Side-chain swaps in a minibinder against a copper amine oxidase-like N-terminal domain

The target was a copper amine oxidase-like N-terminal domain-containing protein from Bacillaceae, possibly just one domain of it. Its site combined hydrophobic strand residues with polar loops and a basic patch.

Target sequence: MKKSLTFMFVLMLSLSSLSVPDAQAKPANERILKLTVNSHIYYVDDVKYDFGANEKVVPLIKNGSVYVPARTIPNWFGTPNSYKSGQFRIVAKDRTTIFDTHKKKIYINGRQFTTLESFVFEGKLYLPIGRVADAVEQPLVRNGNSITIGQMR

Starting 75-residue binder: DYLSPEEQARLLAEMEAILSAYEGKLSAEQWAEAKRIAKEIQGAKEPSEMSEEQRKRYDDAKEDFLMVIDFLANQ

The two are predicted to dock like this:
């Protein structure tokens, strides 16, 4: 069951990834993410995005933390989705950050940095954007429901 | 822009094929939840001819569904 579906899905992705990558070699996290709690729309460097066709998919507050769909992260970085076997991977400079949704941990260069909670809402996997920002060392500014992440100067 | 009804049916079939590979890894309750999620993802409407943006949305929907099912199966 897992082997044949995972093999087919991974094989398809792996074969396509053998090509020369054009869009994944962004060095540092220089993009600015702007989102609003309870809004279906977000922006990366003033480029408008939505969280999908289902307009109920919005950033949420849970236990005081803001959560966003996991796909927001690769769009923020301008990289392909790196999801594999429960893990998202961000590589910048000398830093490899792994968000492991199975082990519920964030790792930086192989060392546990902090815990990671996630949940499913409206057909999307949600991650805590503040923990993500901390792990990739990007400043986060919150003004009411408006959230801006990245170097704003 | 959205997928055609035929493309939506194909997406649903692909999501159900993904789900079937997790047979025995989900409880009855998780299985019902996964079916409901697949139906919600399928509900998006798209035109019959895929632009570059539409193709990205189709691929993103499949990847998002895989992320959800894999998460549920490994709780």
């Amino acid at each position: 069951m897992k082997k044949s579906l995972t093999f087919m899905f991974v094989l398809m992705l792996s074969l396509s990834s053998l090509s020369v990558p054009d869009a994944q070699a962004k060095p540092a996290n220089e993009r600015i993410l702007k989102l609003t709690v309870n809004s279906h729309i977000y922006y990366v460097d003033d480029v408008k995005y939505d969280f999908g066709a289902n307009e109920k998919v919005v950033p949420l507050i849970k236990n005081g933390s803001v959560y966003v769909p996991a796909r927001t992260i690769p769009n923020w970085f301008g990289t392909p989705n790196s999801y594999k076997s429960g893990q998202f991977r961000i590589v910048a400079k000398d830093r490899t950050t792994i968000f492991d949704t199975h082990k519920k941990k964030i790792y930086i260069n192989g060392r546990q940095f902090t815990t990671l909670e996630s949940f499913v809402f409206e057909g999307k996997l949600y991650l805590p954007i503040g923990r993500v920002a901390d792990a990739v060392e990007q400043p986060l500014v919150r003004n009411g429901n408006s959230i801006t992440i990245g170097q704003m100067r | 822009d959205y997928l055609s009804p035929e493309e939506q049916a194909r997406l649903l079939a692909e999501m159900e094929a993904i789900l079937s590979a997790y047979e025995g890894k989900l409880s009855a309750e998780q299985w019902a939840e996964a079916k409901r999620i697949a139906k919600e993802i399928q509900g998006a409407k798209e035109p019959s001819e895929m632009s570059e943006e539409q193709r990205k949305r189709y691929d993103d929907a499949k990847e998002d569904f895989l992320m959800v099912i894999d998460f549920l199966a490994n709780q």

All structures and outcomes here came from computation, and none was measured in an experiment.

Initially, the binder relied mostly on helix 3. Its D60, E63 and D64 formed salt bridges with target R71, and D64 also reached target K124. Binder M67, V68 and F71 covered a surface including target F88, V120 and L125. Each trial was built on and compared with the best design so far, called the working design.

1. I41V ranked about the same as the start and was not kept. In helix 2, binder I41 had only grazed target G123, and valine made no lasting contact, so there was apparently little to lose.

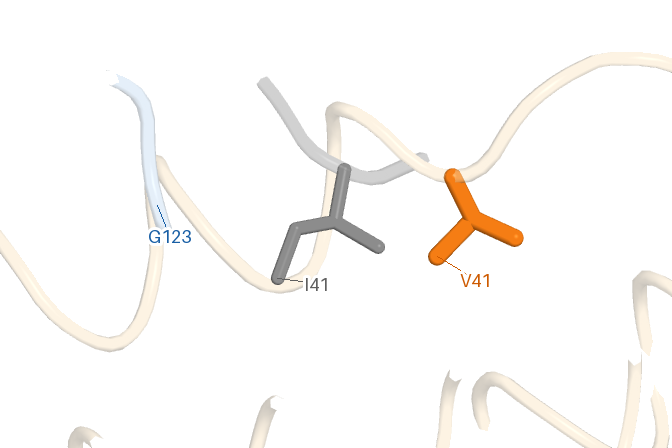
Binder swap I41V near target G123, with the old side chain gray, the new one orange and the target blue. Here and below, any dashes link polar atoms that lie close in one sampled model; a bond that most other predictions lack is treated as absent in the text.

2. L72Y was predicted to strengthen binding and entered the working design. The leucine in helix 3 had scarcely reached target V120, whereas tyrosine rested against it. The larger ring may have covered this hydrophobic residue better, although the pose and the hydrogen bonds of binder D70 also changed.

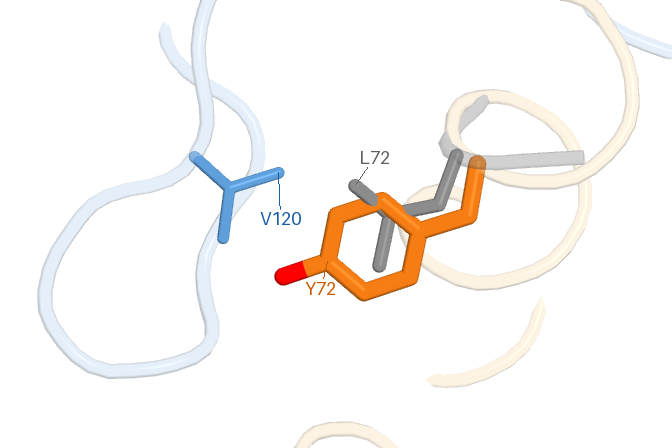
Binder swap L72Y beside target V120.

3. R57G/D70K/F71H ranked far worse and was dropped. The binder could no longer be placed reliably. Its R57 had paired with target D50, its D70 had hydrogen-bonded to target Y83 and H102, and its F71 had lain against target S118, F119, V120 and L125. Glycine in a helix, a reversed charge or a more polar ring could each have contributed.

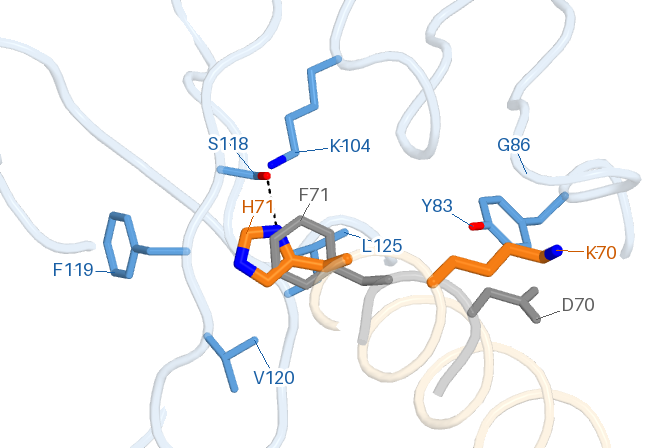
Binder swaps F71H/D70K with target Y83, G86, K104, S118, F119, V120 and L125.

4. R10Q/I37A/Y58L was strongly favored by the calculation and carried forward. In helix 2, binder A37 touched target G123 as isoleucine had, while binder positions 10 and 58 had no stable contact before or after. The pose moved, bringing binder E33 onto target V120 and binder L11 onto target M12. A smaller residue at 37 may have let helix 2 settle closer, but no swap was tested alone.

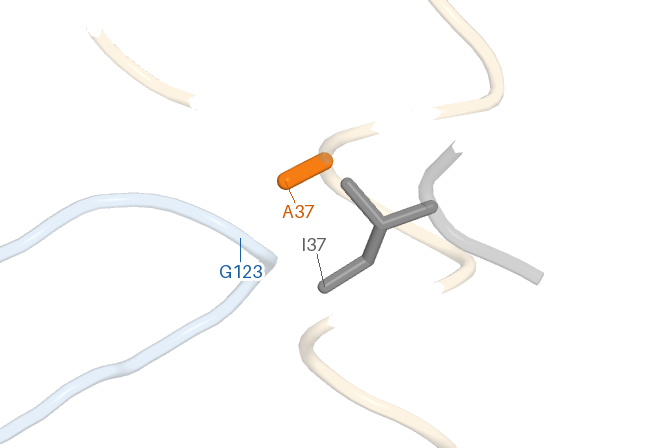
Binder swap I37A near target G123, with the old binder overlaid on the new pose.

5. D1S/K62I ranked better, and both swaps were kept. Binder position 1 stayed off the interface. In helix 3, K62 had brushed target S16, and isoleucine brushed target L13 instead. A nonpolar side chain plausibly suited that neighbor, but such faint contacts explained little.

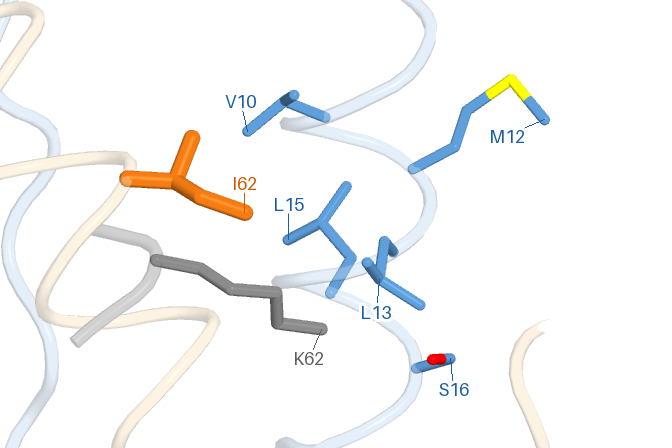
Binder swap K62I with target V10, M12, L13, L15 and S16.

6. E23K/A28P/S48P was predicted to be very damaging and was discarded. None of these binder positions engaged the target in either version, though binder R57 lost its hydrogen bond to the backbone of target G52. Proline in helix 2 or a loop might have strained the fold, but the contacts left the cause unclear.

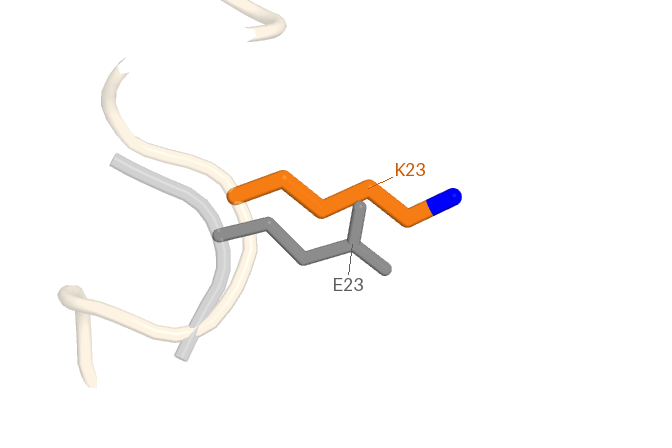
Binder swap E23K, with no target residue close enough to draw.

7. G24A was predicted to bind far worse, so glycine stayed. Neither residue in this binder loop held a target contact, yet the pose shifted and binder E33 left target F121. Glycine allows backbone angles that alanine disfavors, which this loop may have needed to position the helices.

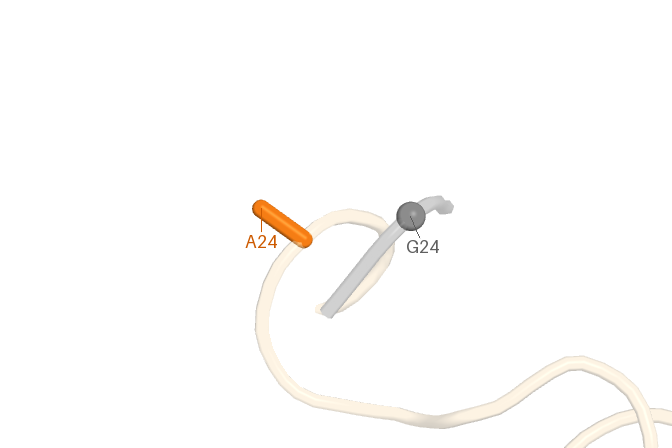
Binder swap G24A, with the old binder overlaid on the new pose and no target residue nearby.

8. E40I/Y72L was disfavored by the calculation and set aside. Binder E40 in helix 2 had formed a salt bridge with target K124, whereas isoleucine only skimmed target E122 and K124. Binder L72 still met target V120, but reversed the swap from trial 2. Both the lost charge pair and the missing ring may have mattered.

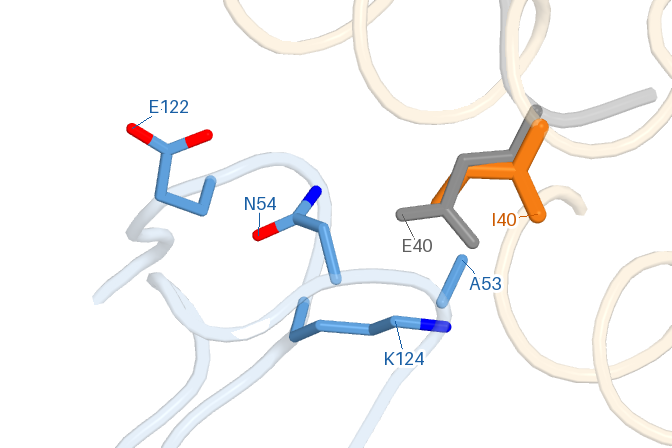
Binder swap E40I with target A53, N54, E122 and K124.

9. W31L was predicted to be tolerated, with essentially no change in rank, and was not adopted. This helix 2 position had no persistent target contact with either side chain. A shifted pose brought binder D59 and I62 against target M12 without evident benefit.

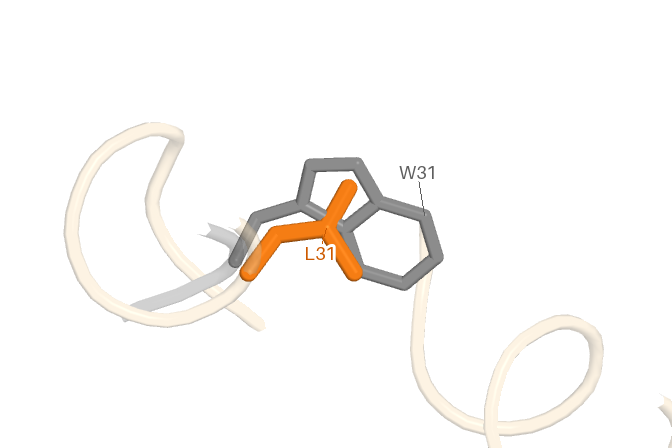
Binder swap W31L, with no target residue within drawing range.

10. E33N/L66M/F71R was predicted to weaken binding greatly and was rejected. No dependable pose emerged. Binder E33 had lain against target V120 and F121 and hydrogen-bonded to the backbone of target E122 and G123, while binder L66 had lacked a steady partner. Asparagine may have been too short for those bonds, and arginine probably suited the hydrophobic site of binder F71 poorly.

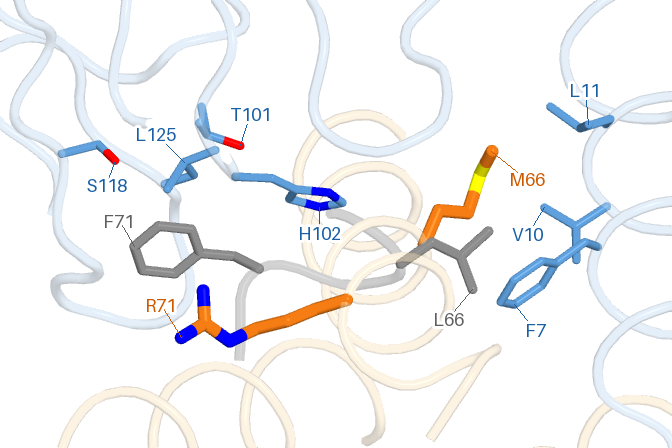
Binder swaps F71R/L66M overlaid on the earlier pose, with target F7, V10, L11, T101, H102, S118 and L125.

11. E63L/M67S/F71I ranked far worse, leaving the working design unchanged. The variant's placement was uncertain. These helix 3 swaps removed an acid paired with target R71, a methionine lying on target Y83 and F88, and the ring against target V120 and L125. Every trial replacing binder F71 fared badly, though always alongside other swaps.

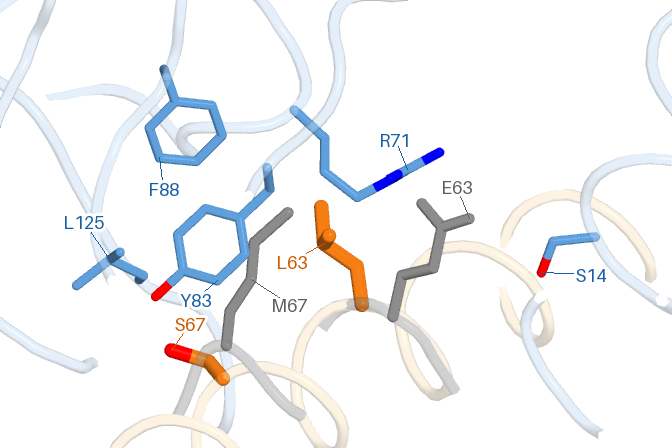
Binder swaps E63L/M67S overlaid on the earlier pose, with target S14, R71, Y83, F88 and L125.

12. E7W/A37Y/R57Q was predicted to bind worse and was not kept. Binder W7 gained contact with target L15, and binder Y37 met target E122 and hydrogen-bonded to the backbone of target G123. However, binder Q57 lost arginine's links to target D50 and G52, and binder E33 came away from target V120, F121 and E122. The new contacts apparently did not repay those losses, and tyrosine's bulk may have displaced helix 2.

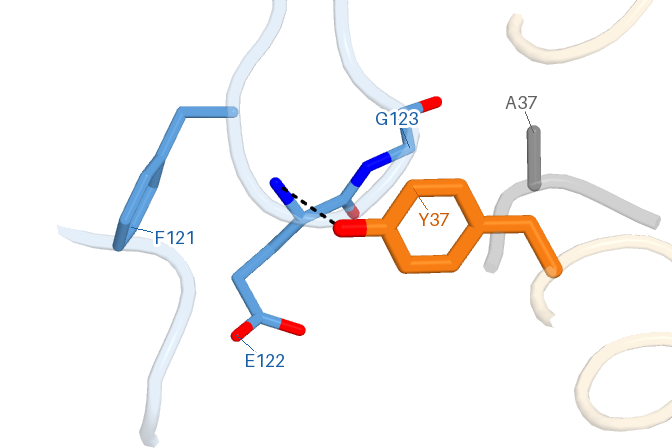
Binder swap A37Y with target F121, E122 and G123.

13. L26F/Q54D/D59E was predicted to be advantageous and joined the working design. Binder positions 26 and 54 made no stable target contact either way. In helix 3, D59 had grazed target L13, and the longer glutamate also lightly reached target M12, S16 and R71. Attraction to that arginine or the shifted pose might have helped, but the contacts gave no firm explanation.

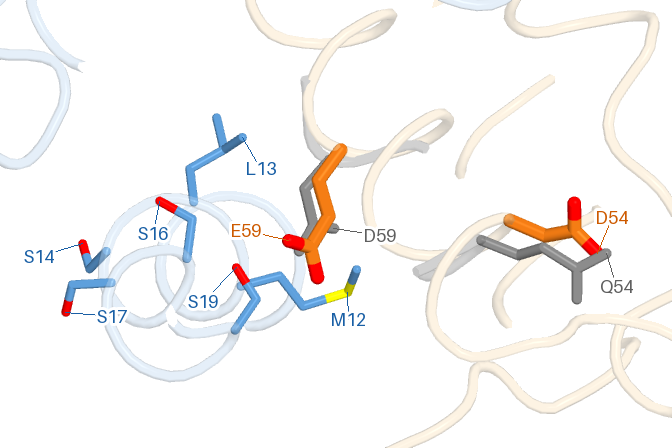
Binder swaps D59E/Q54D with target M12, L13, S14, S16, S17 and S19.

14. E6D/D64H ranked worse and was dropped. Binder position 6 remained outside the interface. Binder H64 sat against target P69, R71 and K124 but lacked aspartate's salt bridges to the latter two, suggesting that this patch rewarded negative charge more than packing.

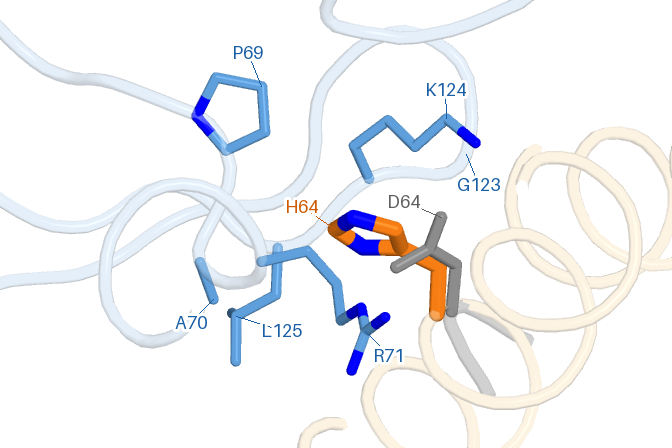
Binder swap D64H with target P69, A70, R71, G123, K124 and L125.

15. K56L/D70L was strongly disfavored by the calculation and discarded. The model found no convincing placement. Binder K56 had rested on target S19, and binder D70 had hydrogen-bonded to target Y83, H102 and the G86 backbone. A leucine side chain cannot make those bonds. As in trial 3, losing D70 was a plausible cause but was not isolated.

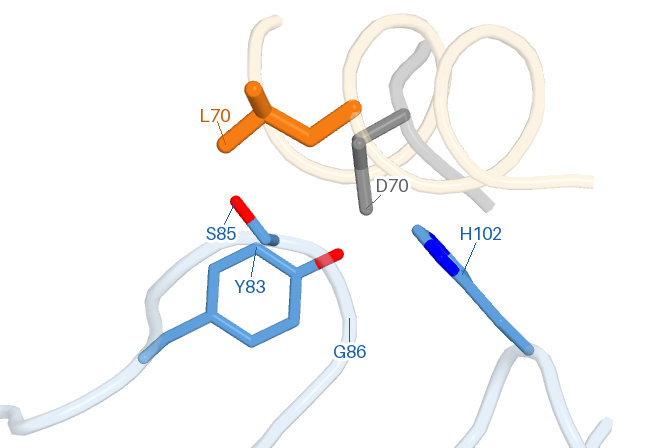
Binder swap D70L overlaid on the earlier pose, with target Y83, S85, G86 and H102.

16. E33I/N74R was predicted to bind far worse and was not adopted. No reliable complex was obtained. Isoleucine, like asparagine in trial 10, probably could not reproduce the hydrogen bonds from binder E33 to the target backbone at E122 and G123. Binder N74 had hydrogen-bonded to target H102, where arginine may have been too long.

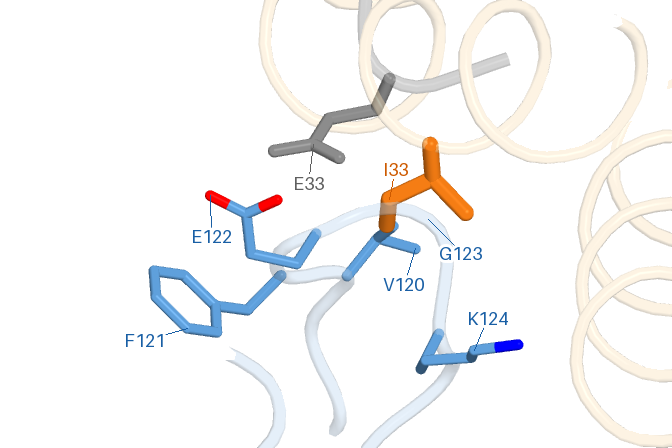
Binder swap E33I overlaid on the earlier pose, with target V120, F121, E122, G123 and K124.

The best design overall came from trial 13. It carried D1S/R10Q/L26F/I37A/Q54D/Y58L/D59E/K62I/L72Y, ranked far better than the start and had a confidently predicted interface.

Final sequence: SYLSPEEQAQLLAEMEAILSAYEGKFSAEQWAEAKRAAKEIQGAKEPSEMSEEDRKRLEDAIEDFLMVIDFYANQ

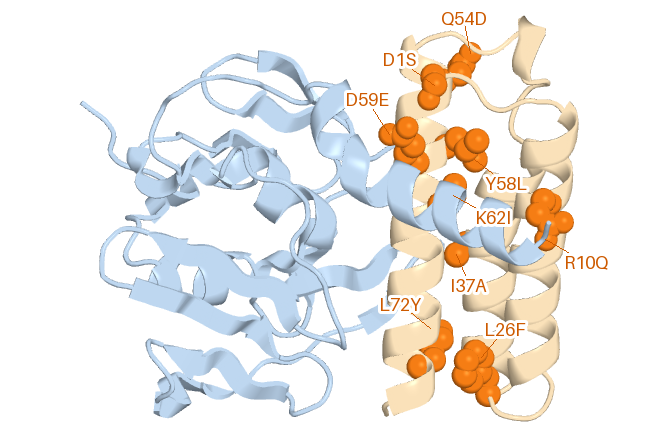
The final complex, with the target pale blue, the binder pale orange and side chains differing from the start as orange spheres.

The predictions favored a binder whose helix 3 matched both the charged and the hydrophobic parts of the site. That meant acids at binder positions 60, 63 and 64 for the patch formed by target R71 and K124, and arginine at 57 for target D50. Binder M67, V68, F71 and Y72 covered target Y83, F88, V120 and L125, with Y72 the only gain shown by a lone swap. Nonpolar binder I62 and L66 met target L13 and F9, while binder D70 and N74 supplied hydrogen bonds around target H102.

On helix 2, the favored designs had glutamate at 33 for the target's loop backbone, a small residue at 37 against target G123, and glutamate at 40 for target K124. The calculations disfavored replacing binder G24 with alanine, the combination that added prolines, and variants that removed salt bridges, key hydrogen bonds or the ring of binder F71. Most of those warnings came from combined swaps, so each position's share remained uncertain.